The target was TsaE, a tRNA threonylcarbamoyladenosine biosynthesis protein from Trueperaceae.

Target sequence: MICSIKLESLEATNLLASTILRKCSFGSLLLLTGPMGIGKTTLVQYIAAQLHSKARVTSPTYTLIHEYPTSSGVLTHIDAFQLPGSESLIRFGLDDYLERSRLVVVEWGEDLRKPYPEAMHIDLVSHDGIRVAQIFIPRTHQRKVAE

Starting nanobody, numbered sequentially along the chain: QVQLQESGGGLVQAGGSLRLSCAASGNIFNIDIMGWYRQAPGKERELVASIIIEVTKNYADSVKGRFTISRDNAKNTVYLQMNSLKPEDTAVYYCAASDDLIPPDELDDLEYIDYWGQGTQVTVSS

Folding the sequences together gives this model.
Amino acid sequence: MICSIKLESLEATNLLASTILRKCSFGSLLLLTGPMGIGKTTLVQYIAAQLHSKARVTSPTYTLIHEYPTSSGVLTHIDAFQLPGSESLIRFGLDDYLERSRLVVVEWGEDLRKPYPEAMHIDLVSHDGIRVAQIFIPRTHQRKVAE
Amino acid sequence: QVQLQESGGGLVQAGGSLRLSCAASGNIFNIDIMGWYRQAPGKERELVASIIIEVTKNYADSVKGRFTISRDNAKNTVYLQMNSLKPEDTAVYYCAASDDLIPPDELDDLEYIDYWGQGTQVTVSS
Repeated sequence: MICSIKLESLEATNLLASTILRKCSFGSLLLLTGPMGIGKTTLVQYIAAQLHSKARVTSPTYTLIHEYPTSSGVLTHIDAFQLPGSESLIRFGLDDYLERSRLVVVEWGEDLRKPYPEAMHIDLVSHDGIRVAQIFIPRTHQRKVAE
Repeated sequence: QVQLQESGGGLVQAGGSLRLSCAASGNIFNIDIMGWYRQAPGKERELVASIIIEVTKNYADSVKGRFTISRDNAKNTVYLQMNSLKPEDTAVYYCAASDDLIPPDELDDLEYIDYWGQGTQVTVSS
């Protein structure tokens, strides 16, 4: 299932970042997908700002991993674009980063969906000139059983 | 536990306007969706409008262009501004909320709604 959020304003992007942080506890994994230039790194900038980081958030395309100190722990920002597949991050110690990080964000992280089915996945797209965040939601009835 | 309190219902002439309010209280930090449903006599409860994470608004086709949902971030209150009211809008209106993200096309399944208000009557006379 996909929940679509229209990002028609800076306020909308900031509210999405807030929602991500409410749903992602310490050590959570966020997968960001979408075409180059769609705003994946910009969303990470909003997340970092809400975690009160003073760090300059830039794309880690060539360096692979950036770590930003925040008031709630480290925000780890990974760009898997240059890797032969984002599942390569497992061999690079992704689980160790998850244990130490407030949040691990992987741009181009589609291949991590199967090994990390609990990870939050957001696909950023453009529809008719409007940016849309498509949030992938697992099974529609799981929340009702938890009661 | 979340509690929802509606207000603003009443009797209005066709073509008139009403504004419904719904205040949420309790453990409201995790609410992702708030919305309005309505139930006319002899009919099933149906989605009127929803707002997802205070960003994405959705409306039933029968109310598009006439009704507007909004949320006051400071008060955790959701509003339904109802303009150009028709006798067909007569129903009990219910505030609803969910702790989870639910796709707009699944909001017709009432089992996804975690919290309901008591309802407020809206009556539109000819």

All structures and effects on binding described here came from computer prediction, not from experiments.

## Mutant 1: D32T

D32, in the nanobody's CDR1, formed salt bridges with the target's R22 and K23. With D32T, predicted binding was sharply reduced, and the nanobody could no longer be placed with confidence. Threonine has no charge to offer these two basic helix residues, which probably explains the loss.

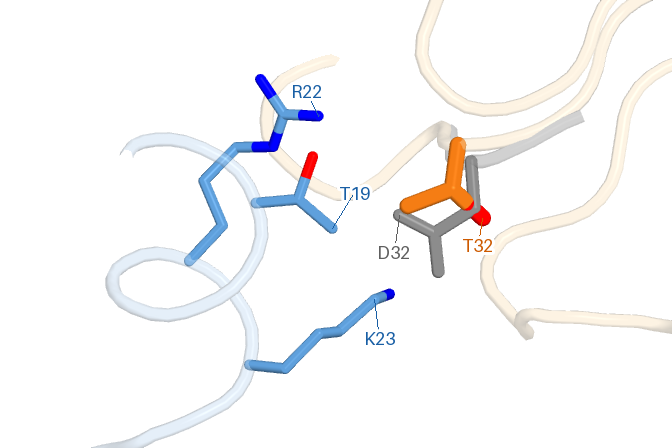
D32T near target T19, R22 and K23, with the old side chain in gray, the new one in orange and target residues in blue. Only one of the repeated predictions is pictured each time, with dashes for its possible hydrogen bonds; only those that persist from model to model count as bonds in the text.

## Mutant 2: V55F

V55, in CDR2, nestled against the target's I5, A12 and L15. The V55F mutant underperformed badly in silico and gave no reliable binding pose. Phenylalanine is also hydrophobic, but its ring was probably too bulky for this spot between strand and helix.

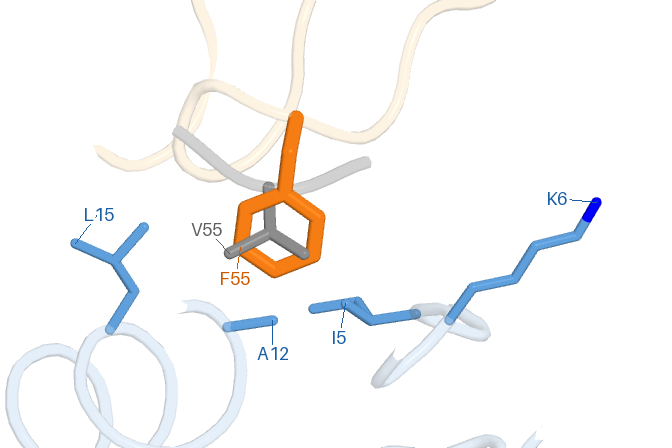
V55F near target I5, K6, A12 and L15.

## Mutant 3: I31Y

I31, in CDR1, only grazed the target's R22. Computed binding went down with I31Y. The tyrosine found no lasting partner, although the binder's Y112 picked up a contact with target M1. These contacts did not explain the decline.

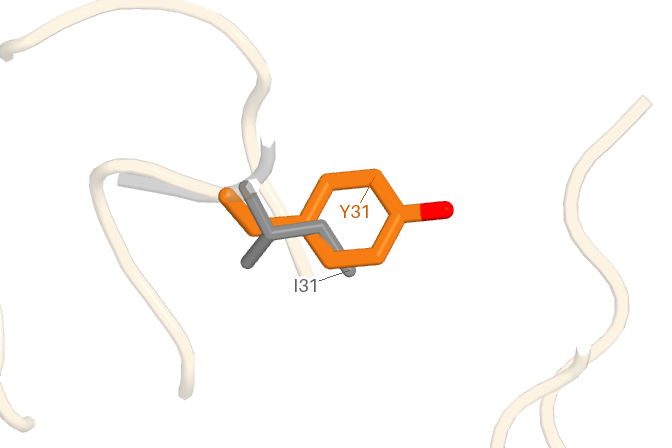
I31Y, with no target residue close enough to be drawn.

## Mutant 4: E54G

E54, in CDR2, made marginal contact with the target's L15. Predicted binding was improved by E54G, and this mutant became the working design.

Glycine hardly reached L15 either, but other contacts shifted. The binder's T56 gained a hydrogen bond to the backbone of target S4, and its E106 traded target M1 for a salt bridge with R139. Binder I52 and P103 lost contact with target I5 and M1, respectively. Removing a charge beside a hydrophobic patch, or freeing the backbone, may have helped the loop settle.

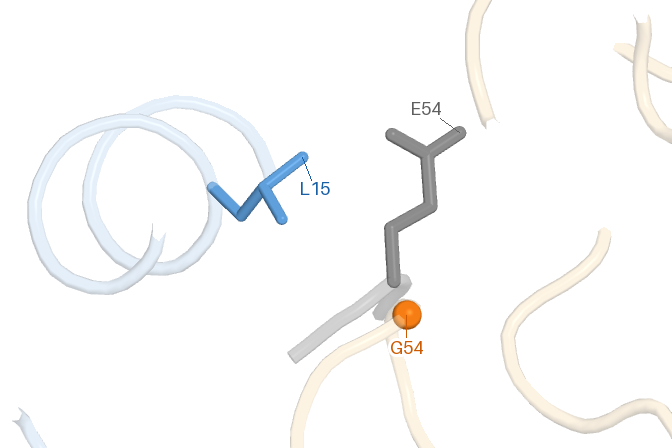
E54G near target L15.

## Mutant 5: F29Y and D100Y

In the working design, F29 of CDR1 rested against the target's R22, while D100 of CDR3 formed a salt bridge with K23. Together, F29Y and D100Y gave a higher predicted affinity, and both were carried forward.

Y29 stayed against R22. Y100 gave up the salt bridge to lie along target Q142 and R143, and the backbone of binder L101 gained a hydrogen bond to Q142. That added contact may have helped, but neither substitution could be credited alone.

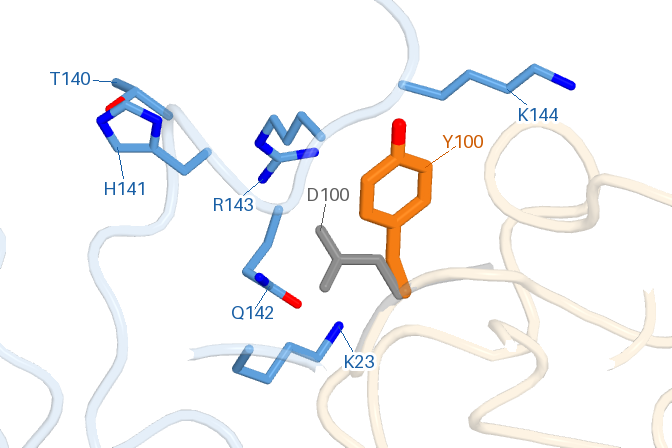
D100Y near target K23 and the stretch from T140 to K144.

## Mutant 6: L101K

Besides its backbone bond to Q142, L101 of CDR3 touched the target's I2, C3, K23 and I135. Computed binding went down steeply with L101K, and no trustworthy pose emerged. Lysine would bring a positive charge into a largely nonpolar site beside the target's own K23, a likely mismatch on both counts.

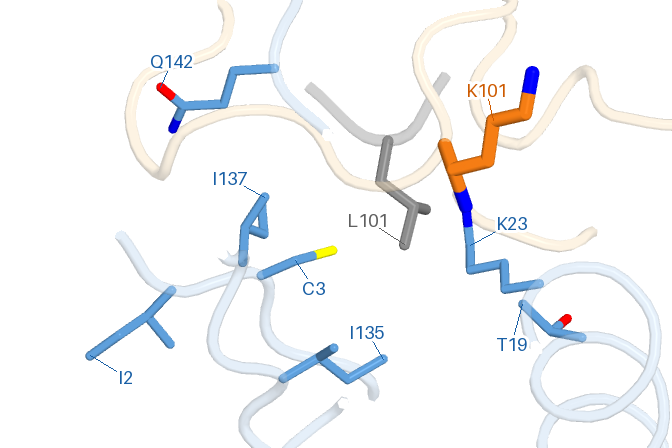
L101K near target I2, C3, K23, I135 and Q142.

## Mutant 7: I53L

I53, in CDR2, sat against the target's I5, L16 and T19. The I53L mutant underperformed the working design in silico. Leucine kept I5 and T19 but lost L16. Since the two side chains are the same size, the position of the branch seemed to matter.

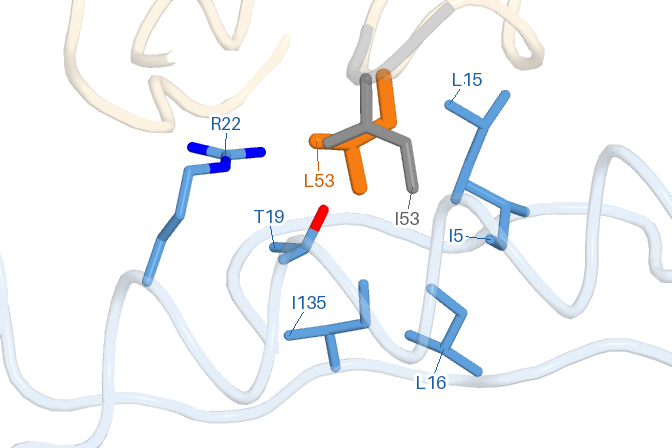
I53L near target I5, L16 and T19.

## Mutant 8: P103Y

P103, in CDR3, leaned on the target's I2. Predicted affinity was much lower with P103Y. The tyrosine touched target M1, I2 and R139 and hydrogen bonded to the M1 backbone, while binder L101 lost its contact with I2. The extra contacts did not account for the result, but proline's rigidity may have been holding the loop in a useful shape.

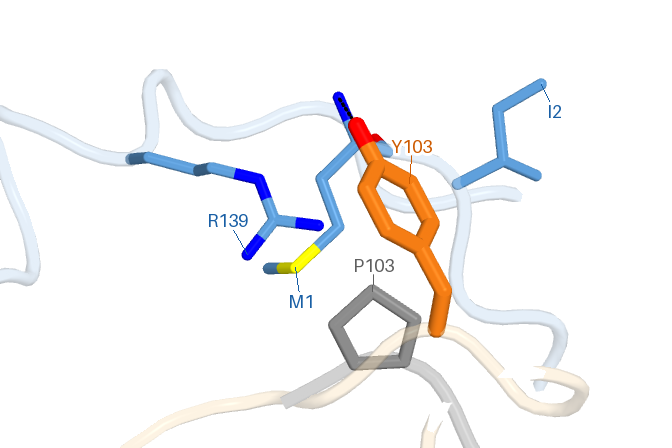
P103Y near target M1, I2 and R139.

## Mutant 9: P104D

The neighboring proline, P104, merely brushed the target's I2 and C3. The P104D mutant outperformed the working design in silico and replaced it.

D104 formed a backbone-to-backbone hydrogen bond with target I2, lay against C3 and S4, and hydrogen bonded to both the backbone and side chain of S4. Unlike proline, aspartate has a backbone NH to donate, and its carboxylate accepts hydrogen bonds, so it probably suited this strand edge twice over.

Elsewhere, the backbone of binder N30 bonded to target R22, and P103 touched target M1 and I137. Binder Y100 and L101 both let go of Q142, and L101 also left I2.

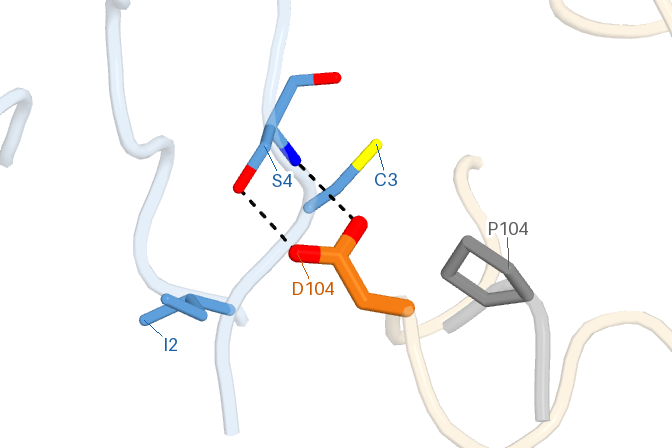
P104D near target I2, C3 and S4.

## Mutant 10: L101K

L101 now contacted the target's C3, K23 and I135. When L101K was tried on this background, predicted binding was greatly reduced. The lysine left all three partners for target H141, and binder N30 lost its bond to R22. The site again appeared to reject a positive charge.

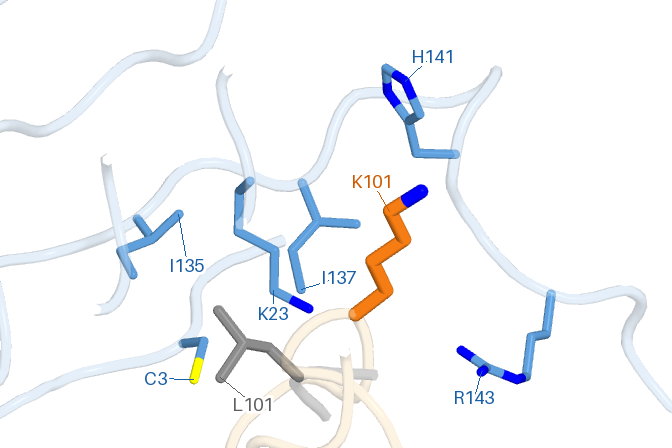
L101K near target C3, K23, I135 and H141.

## Mutant 11: D104G

D104 held the target strand from I2 to S4. With D104G, computed binding went down. Glycine made no persistent contact, and binder P103 gained target I2 but lost I137. The bond from binder N30 to R22 also disappeared. Glycine has a backbone NH too, so the aspartate side chain seemed to be an important part of the grip.

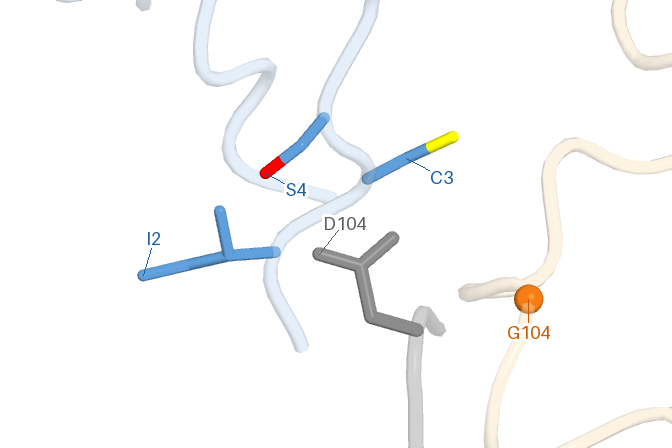
D104G near target I2, C3 and S4.

## Mutant 12: T56A

T56, in CDR2, hydrogen bonded to the backbone of target K6. Predicted affinity was lower for T56A. Alanine touched target I5 instead, which apparently could not make up for losing the threonine hydroxyl and its bond.

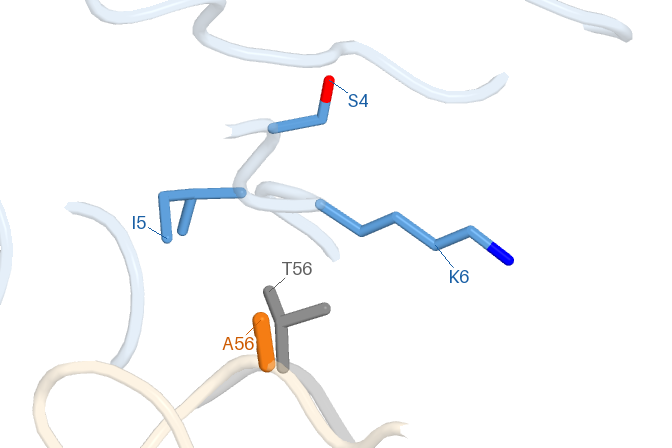
T56A near target S4, I5 and K6.

## Mutant 13: Y100I

By this stage, the binder's Y100 only skimmed target R143. Y100I left predicted binding essentially unchanged, and the working design kept its tyrosine. Isoleucine made firmer contact with R143 to no evident benefit, suggesting that the ring was dispensable.

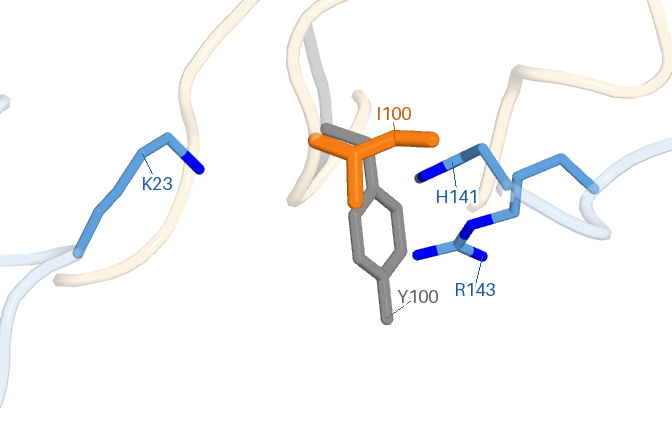
Y100I near target K23, H141 and R143.

## Mutant 14: Y29F and I52L

Y29 lay against the target's R22, and I52 of CDR2 against C3 and I5. The mutant combining Y29F and I52L underperformed in silico. Both new residues kept the same partners, while binder I53 gained target L15 and the backbone of binder D99 bonded to K23. The contacts offered no explanation, and either substitution could have been responsible.

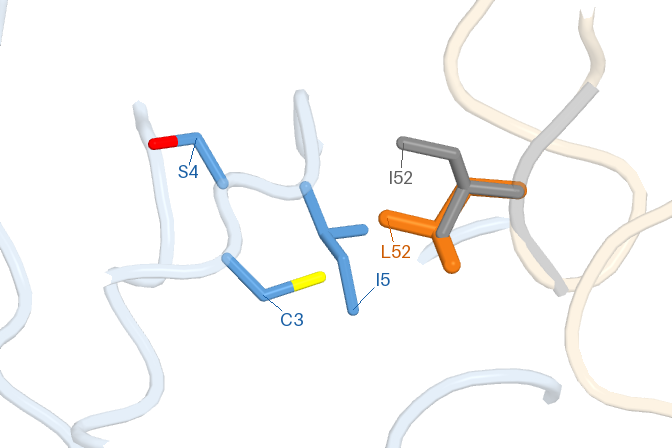
I52L near target C3, S4 and I5.

## Mutant 15: Y29K and Y112V

Y29 flanked the target's R22, and Y112 of CDR3 flanked R143. With Y29K and Y112V together, computed binding stayed about level, and neither was kept.

K29 scarcely reached R22, and binder N30 lost its bond there. V112 touched target T140 and made a backbone hydrogen bond to K144. Binder I53, T56 and L101 also gained contacts with target L15, K6 and R143, respectively, so gains and losses may have canceled.

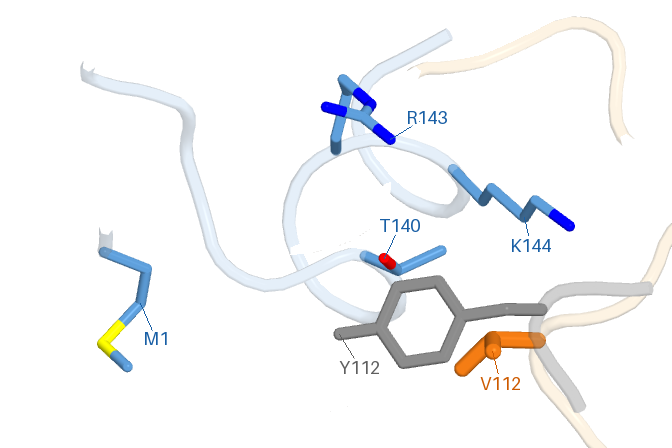
Y112V near target T140, R143 and K144.

## Mutant 16: Y100E and D104Y

Y100 sat at the fringe of target R143, while D104 was bonded to I2 and S4. Predicted affinity was far lower with Y100E and D104Y combined.

E100 touched R143 without forming a salt bridge. Y104 kept the backbone bond to I2 but lost C3 and S4, and binder N30 released R22. Losing the S4 bonds was a plausible cause, in line with D104G, though the two substitutions were not separated.

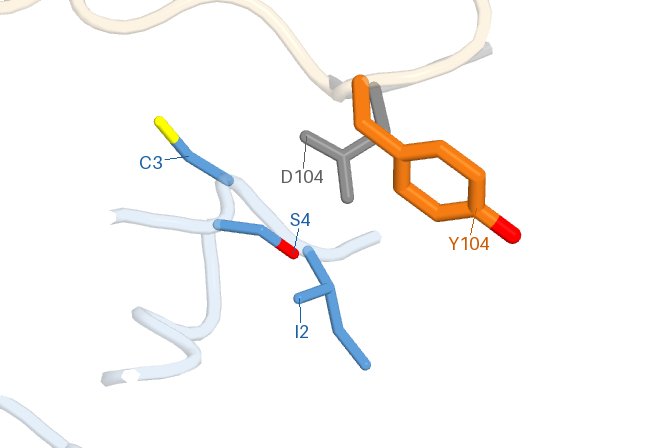
D104Y near target I2, C3 and S4.

## Mutant 17: Y100V

Y100V replaced the binder tyrosine that lightly touched target R143. Predicted binding was about the same, so the working design stood. Valine had no stable target contact, another sign that this side chain contributed little here.

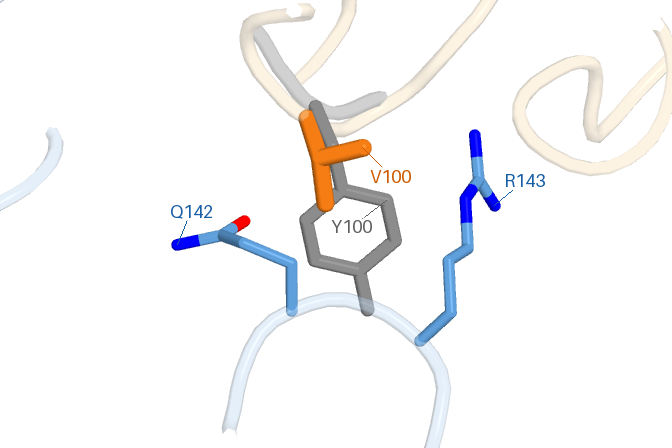
Y100V near target Q142 and R143.

## Mutant 18: D99E

D99, in CDR3, was in faint contact with the target's K23. Computed binding hardly moved with D99E, which was not adopted. The longer acid engaged K23 no better, and binder N30 lost its bond to R22. Position 99 appeared to be peripheral.

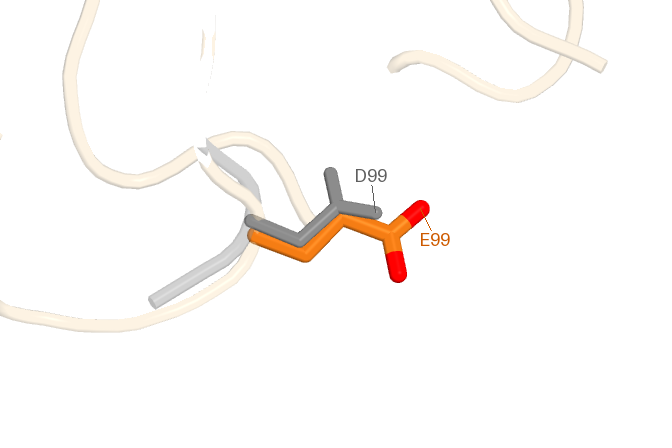
D99E, with no target residue close enough to be drawn.

## The final design

The best design was mutant 9, carrying F29Y, E54G, D100Y and P104D. Its predicted affinity was much higher than that of the starting nanobody, and its interface was modelled with confidence.

Final sequence: QVQLQESGGGLVQAGGSLRLSCAASGNIYNIDIMGWYRQAPGKERELVASIIIGVTKNYADSVKGRFTISRDNAKNTVYLQMNSLKPEDTAVYYCAASDYLIPDDELDDLEYIDYWGQGTQVTVSS

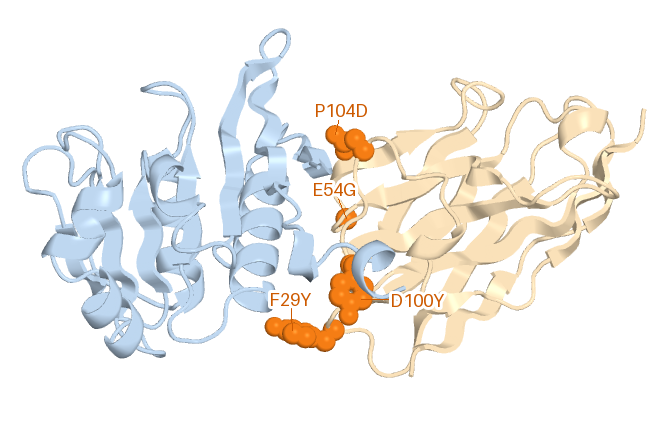
The final complex, with the target in pale blue, the binder in pale orange and side chains that differ from the start as orange spheres.

## What the predictions favored

The predictions favored closely fitting aliphatic side chains on the target's hydrophobic surface: binder I53 against I5, L16 and T19, V55 against I5, A12 and L15, and L101 against C3, K23 and I135. A ring at 55 or a lysine at 101 was heavily penalized, and even leucine at 53 fell short.

Polar anchors surrounded that core. The predictions preferred an acid at binder position 32 for the target's R22 and K23, a hydroxyl at 56 for the K6 backbone, and aspartate at 104 for the strand from I2 to S4. Binder D114 also paired with target R143, but was never varied.

Within the binder's loops, glycine was preferred to glutamate at 54, while tyrosine was one to avoid at 31 and in place of P103. Positions 99 and 100 tolerated the single substitutions tried on the best design, making them likelier places for variation than the hydrophobic core or its polar anchors.